# Mutating a nanobody against an S1 motif domain-containing protein

The target is an S1 motif domain-containing protein from a Planctomycetota bacterium, or possibly one domain of it.

Target sequence: MSCDWLKPYIGCVVVCDLDEFYLVIGTLTDVSDLHLAFVDADLHDHREANSTKEVYVMETRKIGVRVNRARLAIPLHRLVGISRMDEVVA

Starting nanobody sequence, with each chain numbered sequentially: QVQLVESGGGLVQPGGSLRLSCAASGFTFSDYYMTWVRQAPGKGPEWIAVIVYDYGLYRTDSTKGRFTISRDNAKNTLYLQMTSLKPEDTALYYCAKRDRGPVYYDYRGPGTQVTVSS

Here is the predicted structure of the unmutated complex.
């Protein structure tokens, strides 16, 4: 499966939904057929959150990314969905 | 107060090269992503490259192979090396300070004109 469709997201702050309770919000720096790479990322485990995923994402849009990973890679096969942060709606 | 001042533009023939500079002051330069944006006559602004730490990230493959964004944090200066210039690269080029949020830039310079003409 080619990663070419992900290339327009490079350089953007993106919200990535993963195949479990995790989401990633960060600046996408690189893509390959095997992985996504980020800088200044929040790897968020929603199981421990006190709010909905939607509230968490909207808070992040307002106040900026709560960085807990200076650099992060995730396997491409874990990706459920990707959005630019500026395209997230309430 | 934030200031960004671009230089290095000019008239160049197709296939030529230019190096643009952006001198920054009024903020901690190394703390921010920096972006080059261009605006051709009669068109909207188009971001072309952003520098994230040491990573240059490019909007399109066509500029990725010809343009290189870089920074010198000791000199508070952002650069854009342009090679293999084409008439369609004719535009006003300006640098911008990029916020961490969804706003891609909140301060920009006045720009430097690049004109590619035979």
């Amino acid at each position: 499966m080619s990663c070419d469709w992900l290339k327009p997201y490079i350089g953007c702050v993106v919200v990535c939904d993963l195949d479990e309770f995790y989401l990633v919000i960060g600046t996408l720096t690189d893509v390959s057929d095997l992985h996504l790479a980020f800088v200044d990322a929040d790897l968020h485990d929603h199981r421990e959150a006190n709010s909905t995923k939607e509230v968490y994402v909207m808070e992040t849009r307002k106040i900026g990314v709560r960085v807990n990973r200076a650099r992060l890679a995730i396997p491409l096969h874990r990706l459920v969905g990707i959005s630019r942060m500026d395209e997230v709606v309430a | 107060q934030v200031q960004l001042v671009e230089s290095g533009g000019g008239l160049v023939q197709p296939g030529g090269s230019l190096r643009l500079s952006c001198a920054a002051s009024g903020f901690t330069f190394s703390d921010y992503y920096m972006t080059w944006v261009r605006q051709a006559p009669g068109k909207g602004p188009e971001w072309i490259a952003v520098i994230v730490y040491d990573y240059g990230l490019y909007r399109t493959d066509s500029t990725k192979g010809r343009f290189t964004i870089s920074r010198d944090n000791a000199k508070n200066t952002l650069y854009l090396q342009m090679t293999s210039l084409k008439p369609e690269d004719t535009a006003l080029y300006y640098c911008a300070k990029r916020d961490r949020g969804p706003v891609y830039y909140d301060y920009r310079g006045p720009g430097t004109q690049v004109t590619v003409s035979s």

Every structure and outcome here is a computed prediction, not a measurement.

## Trial 1

In the binder's CDR3 loop, R100 grazes target V13 and V65. What does mutating R to W at position 100 do?

Result: The mutation is predicted to impair binding relative to the starting design, which remains the baseline. The variant cannot be placed reliably on the target. A rigid indole may fit less easily here than a flexible, charged side chain.

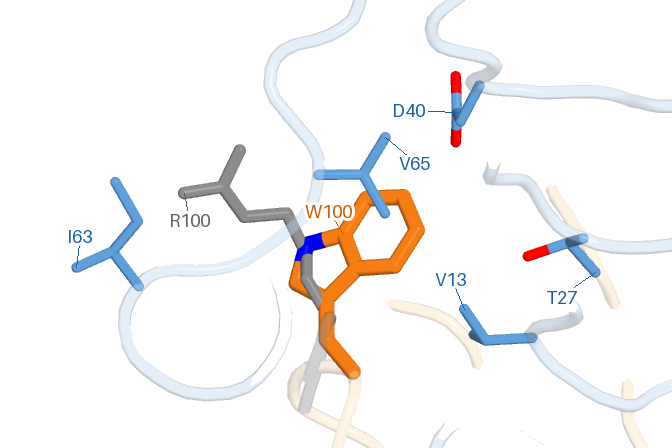
R to W at position 100, overlaid on the earlier pose, with the old side chain gray, the new one orange, and target residues including V13, D40 and V65 blue. The close-ups each come from a single predicted structure, whose polar contacts are dashed; only those that persist from model to model count as bonds in the text.

## Trial 2

Binder Y53, in CDR2, rests against target V39 and D40 and hydrogen-bonds to D40. How does Y to S at position 53 fare?

Result: It is expected to reduce affinity, and the baseline stays. No dependable pose emerges, but serine is probably too short to cover V39 and reach D40.

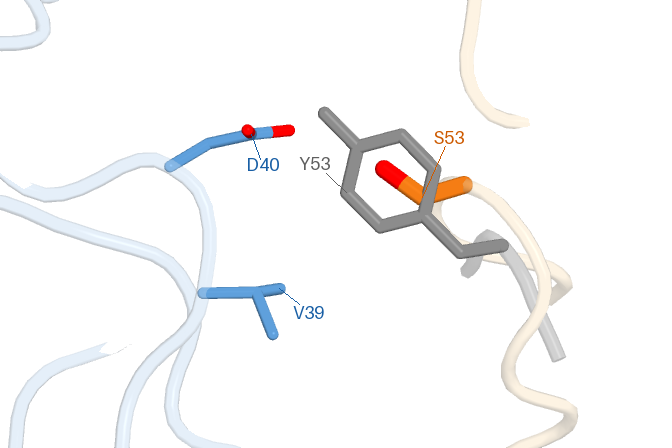
Y to S at position 53, with target V39 and D40.

## Trial 3

CDR2 residue Y55 lies against target T29, V39 and R71, hydrogen-bonding to R71. What follows from Y to H at position 55?

Result: The mutation is predicted to be neutral and is not kept. Histidine only brushes R71, which suggests that the tyrosine's contacts contribute little overall.

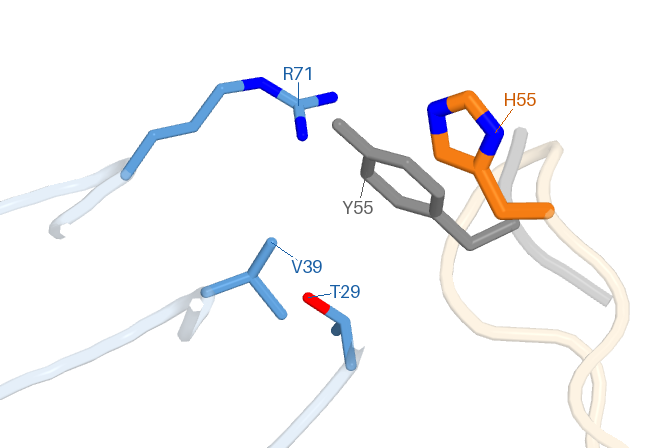
Y to H at position 55, with target T29, V39 and R71.

## Trial 4

G101, in CDR3, makes faint contact with target V13. What is the effect of G to E at position 101?

Result: Glutamate is predicted to destabilize the complex, so glycine stays. The pose is uncertain, though the loop may need glycine's small size or backbone freedom here.

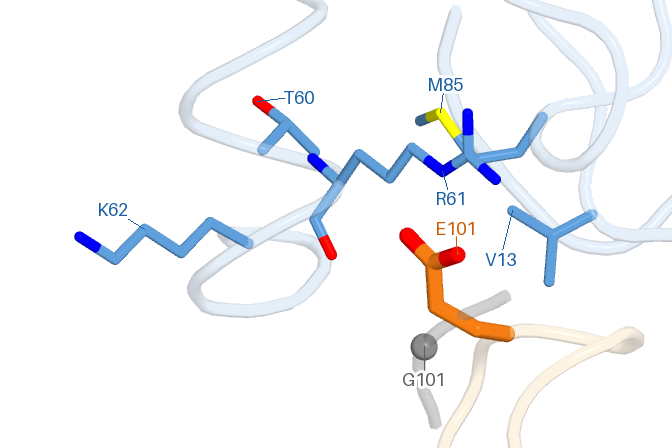
G to E at position 101, with target residues including V13, R61 and M85.

## Trial 5

Binder Y55 contacts target T29, V39 and R71, while its CDR2 neighbor L57 covers target I10, G11 and T29. What happens with Y to H at position 55 plus L to V at position 57?

Result: The pair is predicted to be deleterious and is dropped, with no reliable pose found. Histidine alone is neutral in trial 3, so suspicion falls on valine, which may lack leucine's reach.

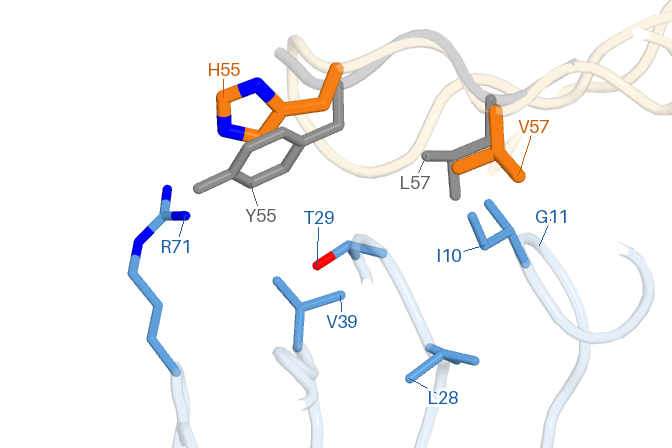
Y to H at position 55 and L to V at position 57, overlaid on the earlier pose near target I10, G11, T29 and R71.

## Trial 6

Binder Y53 engages target V39 and D40, whereas D99 in CDR3 has no consistent target contact. How do Y to G at position 53 and D to K at position 99 fare together?

Result: They are predicted to diminish binding, and neither is kept. The pose is unresolved. Losing the side chain at 53 is a plausible cause, given trial 2, but the lysine's effect cannot be separated.

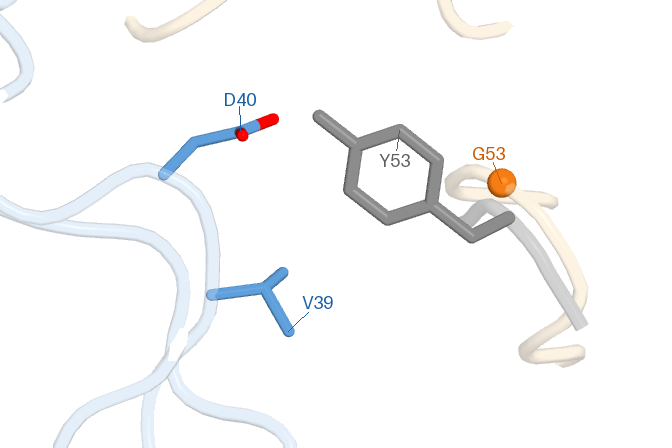
Y to G at position 53, with target V39 and D40.

## Trial 7

Y33, in CDR1, leans on target T27 and hydrogen-bonds to T27 and D40. What does Y to A at position 33 do?

Result: Alanine is expected to reduce affinity, leaving the baseline unchanged. The variant has no trustworthy pose, but a methyl group cannot form those hydrogen bonds, which may explain the loss.

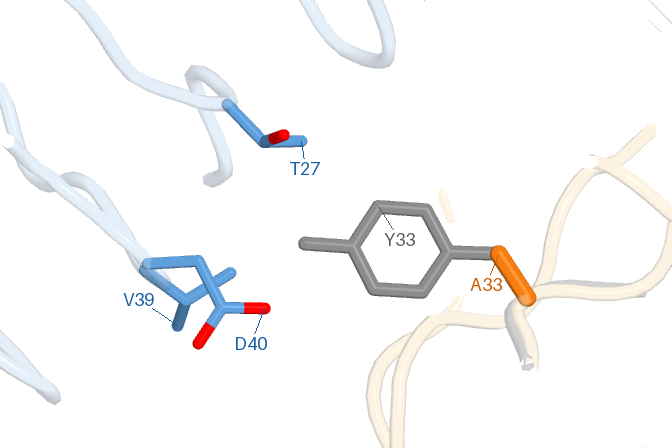
Y to A at position 33, overlaid on the earlier pose near target T27, V39 and D40.

## Trial 8

CDR3 residue R98 hydrogen-bonds to the backbone of target G11. How does the design respond to R to S at position 98?

Result: The mutation is predicted to impair binding and is discarded. Its placement is uncertain. Arginine's length or charge may matter, either at the interface or within the binder.

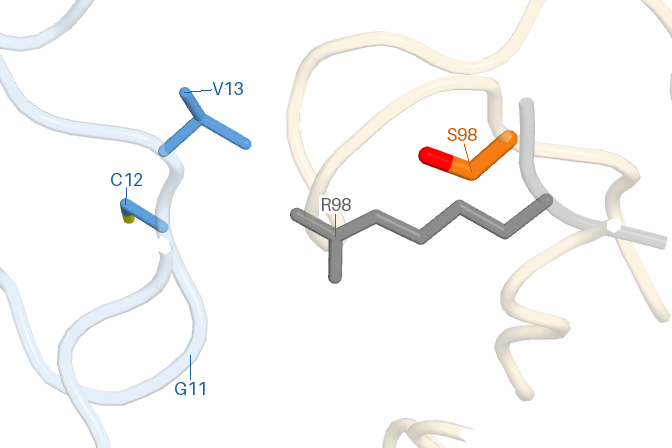
R to S at position 98, with target G11, C12 and V13.

## Trial 9

P102, in CDR3, sits against target R61, M85 and D86. What comes of P to A at position 102?

Result: It is predicted to boost binding greatly, and this variant becomes the baseline. Alanine only skims target V13 and G64, but its neighbors gain contacts. Binder G101 forms a backbone-to-backbone hydrogen bond with target V65, and binder V103 settles against target R61 and M85. The hydrogen bonds from binder Y33 to target T27 and from binder R98 to target G11 are lost. Removing proline's ring probably frees the loop to lie more favorably along the target.

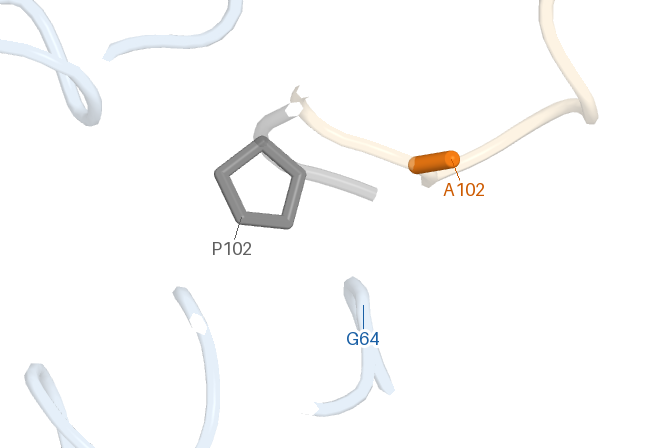
P to A at position 102 near target G64, with the old binder overlaid on the new pose.

## Trial 10

Y58, in CDR2, makes no lasting contact with the target. What is the effect of Y to F at position 58?

Result: The change is predicted to be neutral, and the baseline stands. Phenylalanine also stays off the target, so the hydroxyl seems dispensable. Binder Y33 loses its packing against target T27 at no evident cost.

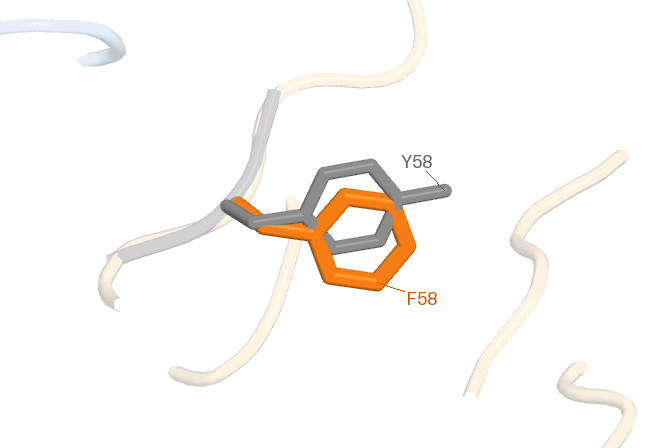
Y to F at position 58, with no target residue close enough to draw.

## Trial 11

CDR3 residue Y104 rests against target R61. How does Y to R at position 104 fare?

Result: Arginine is predicted to destabilize the complex and is not adopted. Its positive charge lies close to that of R61, so repulsion probably replaces a favorable aromatic contact.

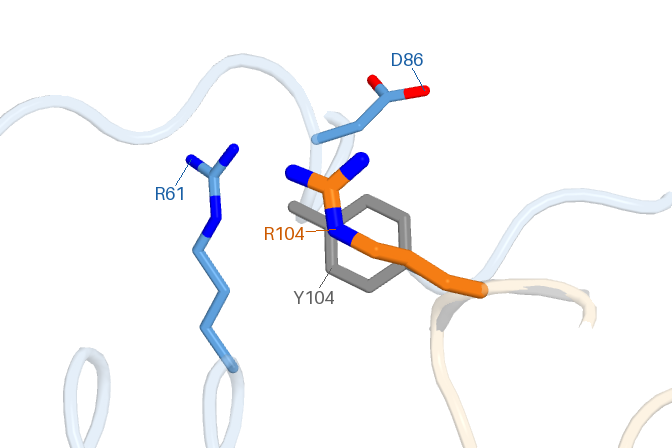
Y to R at position 104, with target R61 and D86.

## Trial 12

In the baseline's CDR3, R98 lightly touches target G11, V13 and T27, and V103 nestles against target R61, M85 and D86. What happens with R to V at position 98 plus V to Y at position 103?

Result: The pair is predicted to be strongly deleterious and is dropped. No reliable pose is available to explain the loss, and this trial alone cannot assign it to either mutation.

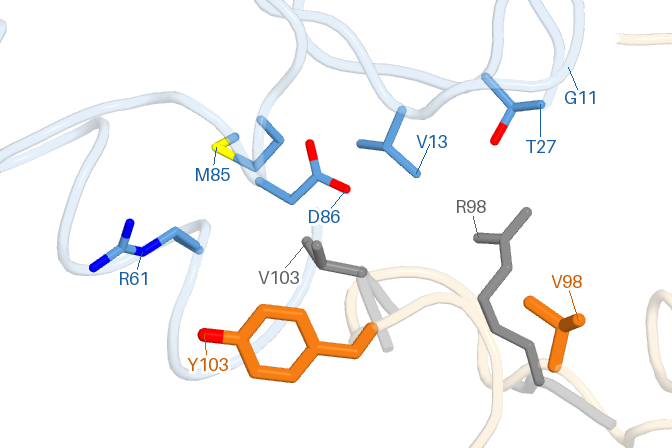
R to V at position 98 and V to Y at position 103, overlaid on the earlier pose near target G11, V13, R61 and M85.

## Trial 13

Binder Y53 contacts target V39 and hydrogen-bonds to D40, while binder Y55 contacts target T29 and V39 and hydrogen-bonds to R71. What do Y to H at position 53 and Y to F at position 55 do together?

Result: They are expected to reduce affinity, so both tyrosines stay. Histidine keeps the V39 contact and the hydrogen bond but no longer packs against D40. Phenylalanine retains only T29. Thinner coverage of this patch may be responsible, though neither mutation is isolated.

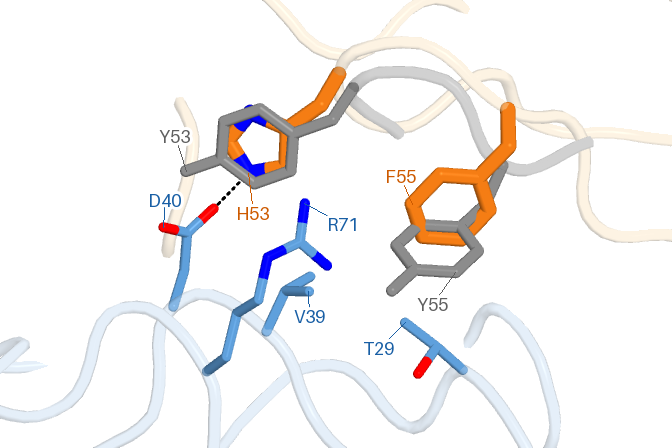
Y to H at position 53 and Y to F at position 55, with target T29, V39, D40 and R71.

## Trial 14

Binder G101 shares a backbone hydrogen bond with target V65, and binder V103 contacts target R61, M85 and D86. What follows from G to F at position 101 with V to E at position 103?

Result: The combination is predicted to diminish binding and is not kept. Phenylalanine lies against target G64 and V65. Glutamate contacts target C12 and hydrogen-bonds to the V13 backbone, but sits near the similarly charged D86. Binder R98 regains its bond to target G11, while binder V50 loses its packing there. Charge repulsion, loss of the V65 bond, or both may outweigh the gains.

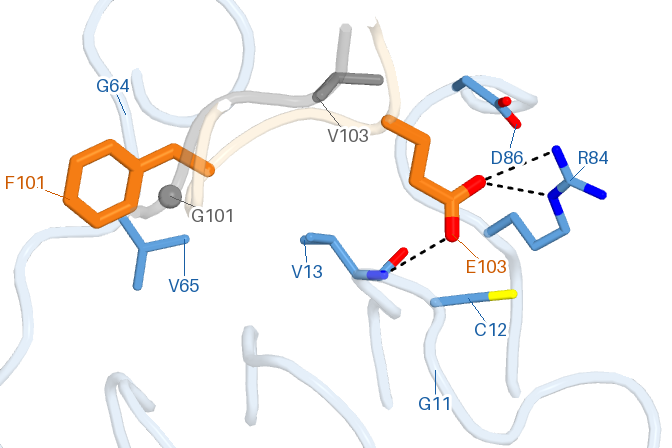
G to F at position 101 and V to E at position 103 near target C12, V13, V65 and D86, with the old binder overlaid on the new pose.

## Trial 15

Binder R98 has only glancing contact with target G11, V13 and T27. What does R to V at position 98 do by itself?

Result: Valine is predicted to impair binding severely, so arginine stays. The pose is unresolved, and such light contacts do not explain so large a loss. Because serine also fares poorly here, arginine may help support the shape of CDR3. This mutation could account for the outcome of trial 12.

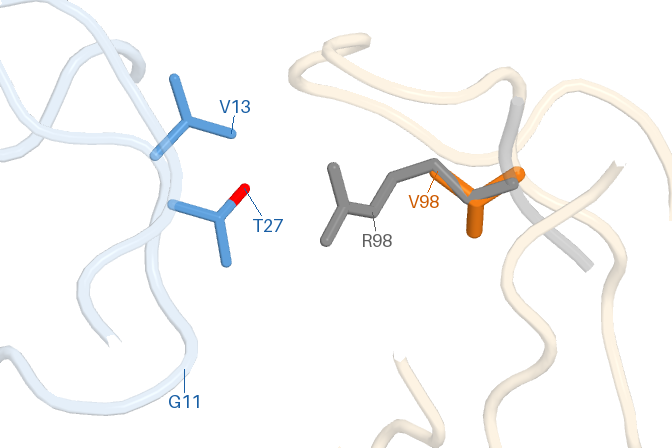
R to V at position 98, with target G11, V13 and T27.

## Trial 16

F29, in CDR1, has no consistent target contact, and binder Y53 lies against target V39 and D40, hydrogen-bonding to the latter. How do F to I at position 29 and Y to R at position 53 fare?

Result: Together they are expected to enhance affinity, and both enter the baseline. Isoleucine stays off the target, while arginine keeps the V39 contact and forms a salt bridge with D40. Binder Y33 regains its bond to target T27 and packs against D40. Binder V52 gains contact with target T27, and binder V50 draws back from target G11. A long, positive side chain meeting the aspartate is the likelier cause, although neither mutation is tested alone.

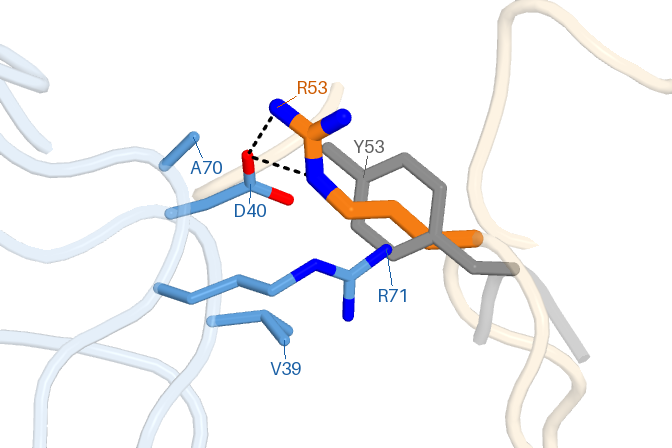
Y to R at position 53, with target V39, D40, A70 and R71.

## Trial 17

CDR3 residue D99 has no regular partner on the target. What is the effect of D to R at position 99?

Result: The mutation is predicted to improve binding and joins the baseline. Arginine hydrogen-bonds to the backbone of target I63, probably because it offers the reach and donor groups that aspartate lacks. Binder Y104 gains a hydrogen bond to target R61, while binder V103 loses its packing against that residue.

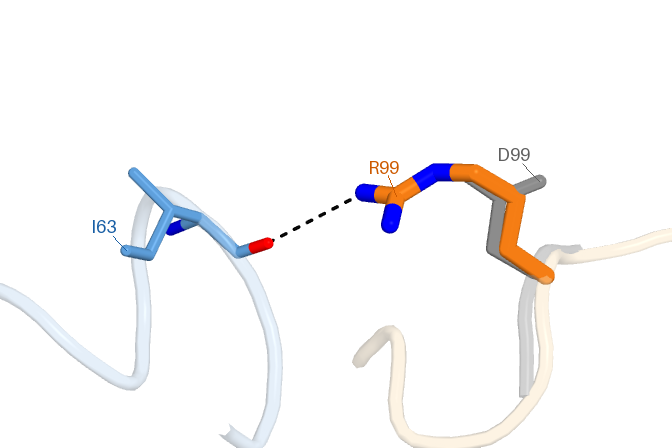
D to R at position 99, with target I63.

## Trial 18

In CDR2, V50 just reaches target G11, and V52 fits against target T27 and V39. What happens with V to H at position 50 plus V to N at position 52?

Result: The pair is predicted to destabilize the complex greatly, and the baseline is retained. No dependable pose emerges. Larger, more polar side chains may disrupt close nonpolar packing, but each mutation's share is unknown.

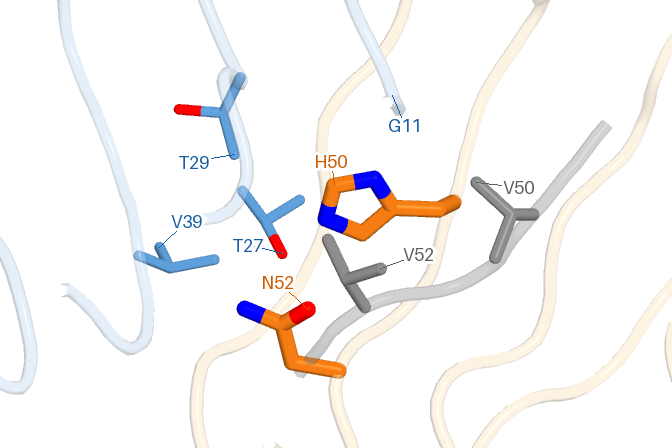
V to H at position 50 and V to N at position 52, with target G11, T27, T29 and V39.

## The best design and what the predictions favor

The best design comes from trial 17. It carries F to I at position 29, Y to R at position 53, D to R at position 99 and P to A at position 102. Together these are predicted to improve binding greatly over the start, with moderate confidence in the modelled interface.

Final sequence: QVQLVESGGGLVQPGGSLRLSCAASGFTISDYYMTWVRQAPGKGPEWIAVIVRDYGLYRTDSTKGRFTISRDNAKNTLYLQMTSLKPEDTALYYCAKRRRGAVYYDYRGPGTQVTVSS

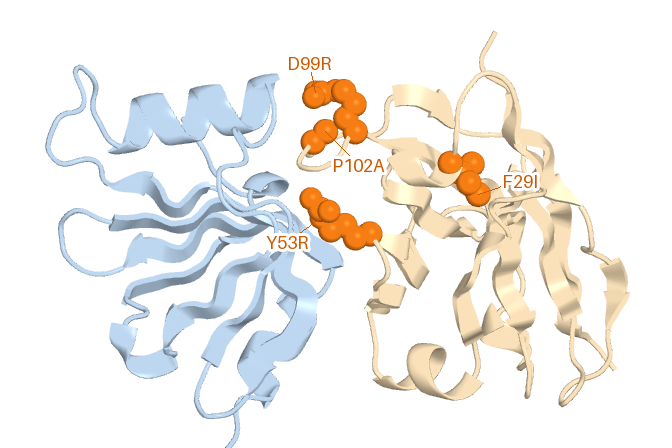
The final complex, with the target pale blue, the binder pale orange and the side chains that differ from the start as orange spheres.

Around target T27, V39 and D40, the predictions favor a hydrogen-bonding tyrosine at binder position 33, a compact nonpolar residue at 52 and a long side chain at 53. Arginine at 53 appears to suit D40 despite the nearby positive charge of target R71. Binder L57 covers target I10, G11 and T29, with framework W47 also against G11. Binder position 55 tolerates histidine, and 58 tolerates phenylalanine.

In CDR3, they favor alanine over proline at 102, and glycine at 101, whose backbone pairs with target V65. Arginine is preferred at 99, reaching the backbone of target I63, and at 100, now against target D40. It is also preferred at 98, for reasons the contacts leave unclear. Binder V103 supplies nonpolar contact with target V13, M85 and D86, and binder Y104 hydrogen-bonds to target R61.

The predictions argue against small residues at binder positions 33, 53 and 98, tryptophan at 100, glutamate at 101 and positive charge at 104. Less certainly, since the evidence comes from paired mutations, they also disfavor a shorter side chain at 57, negative charge at 103, and larger polar residues at 50 and 52.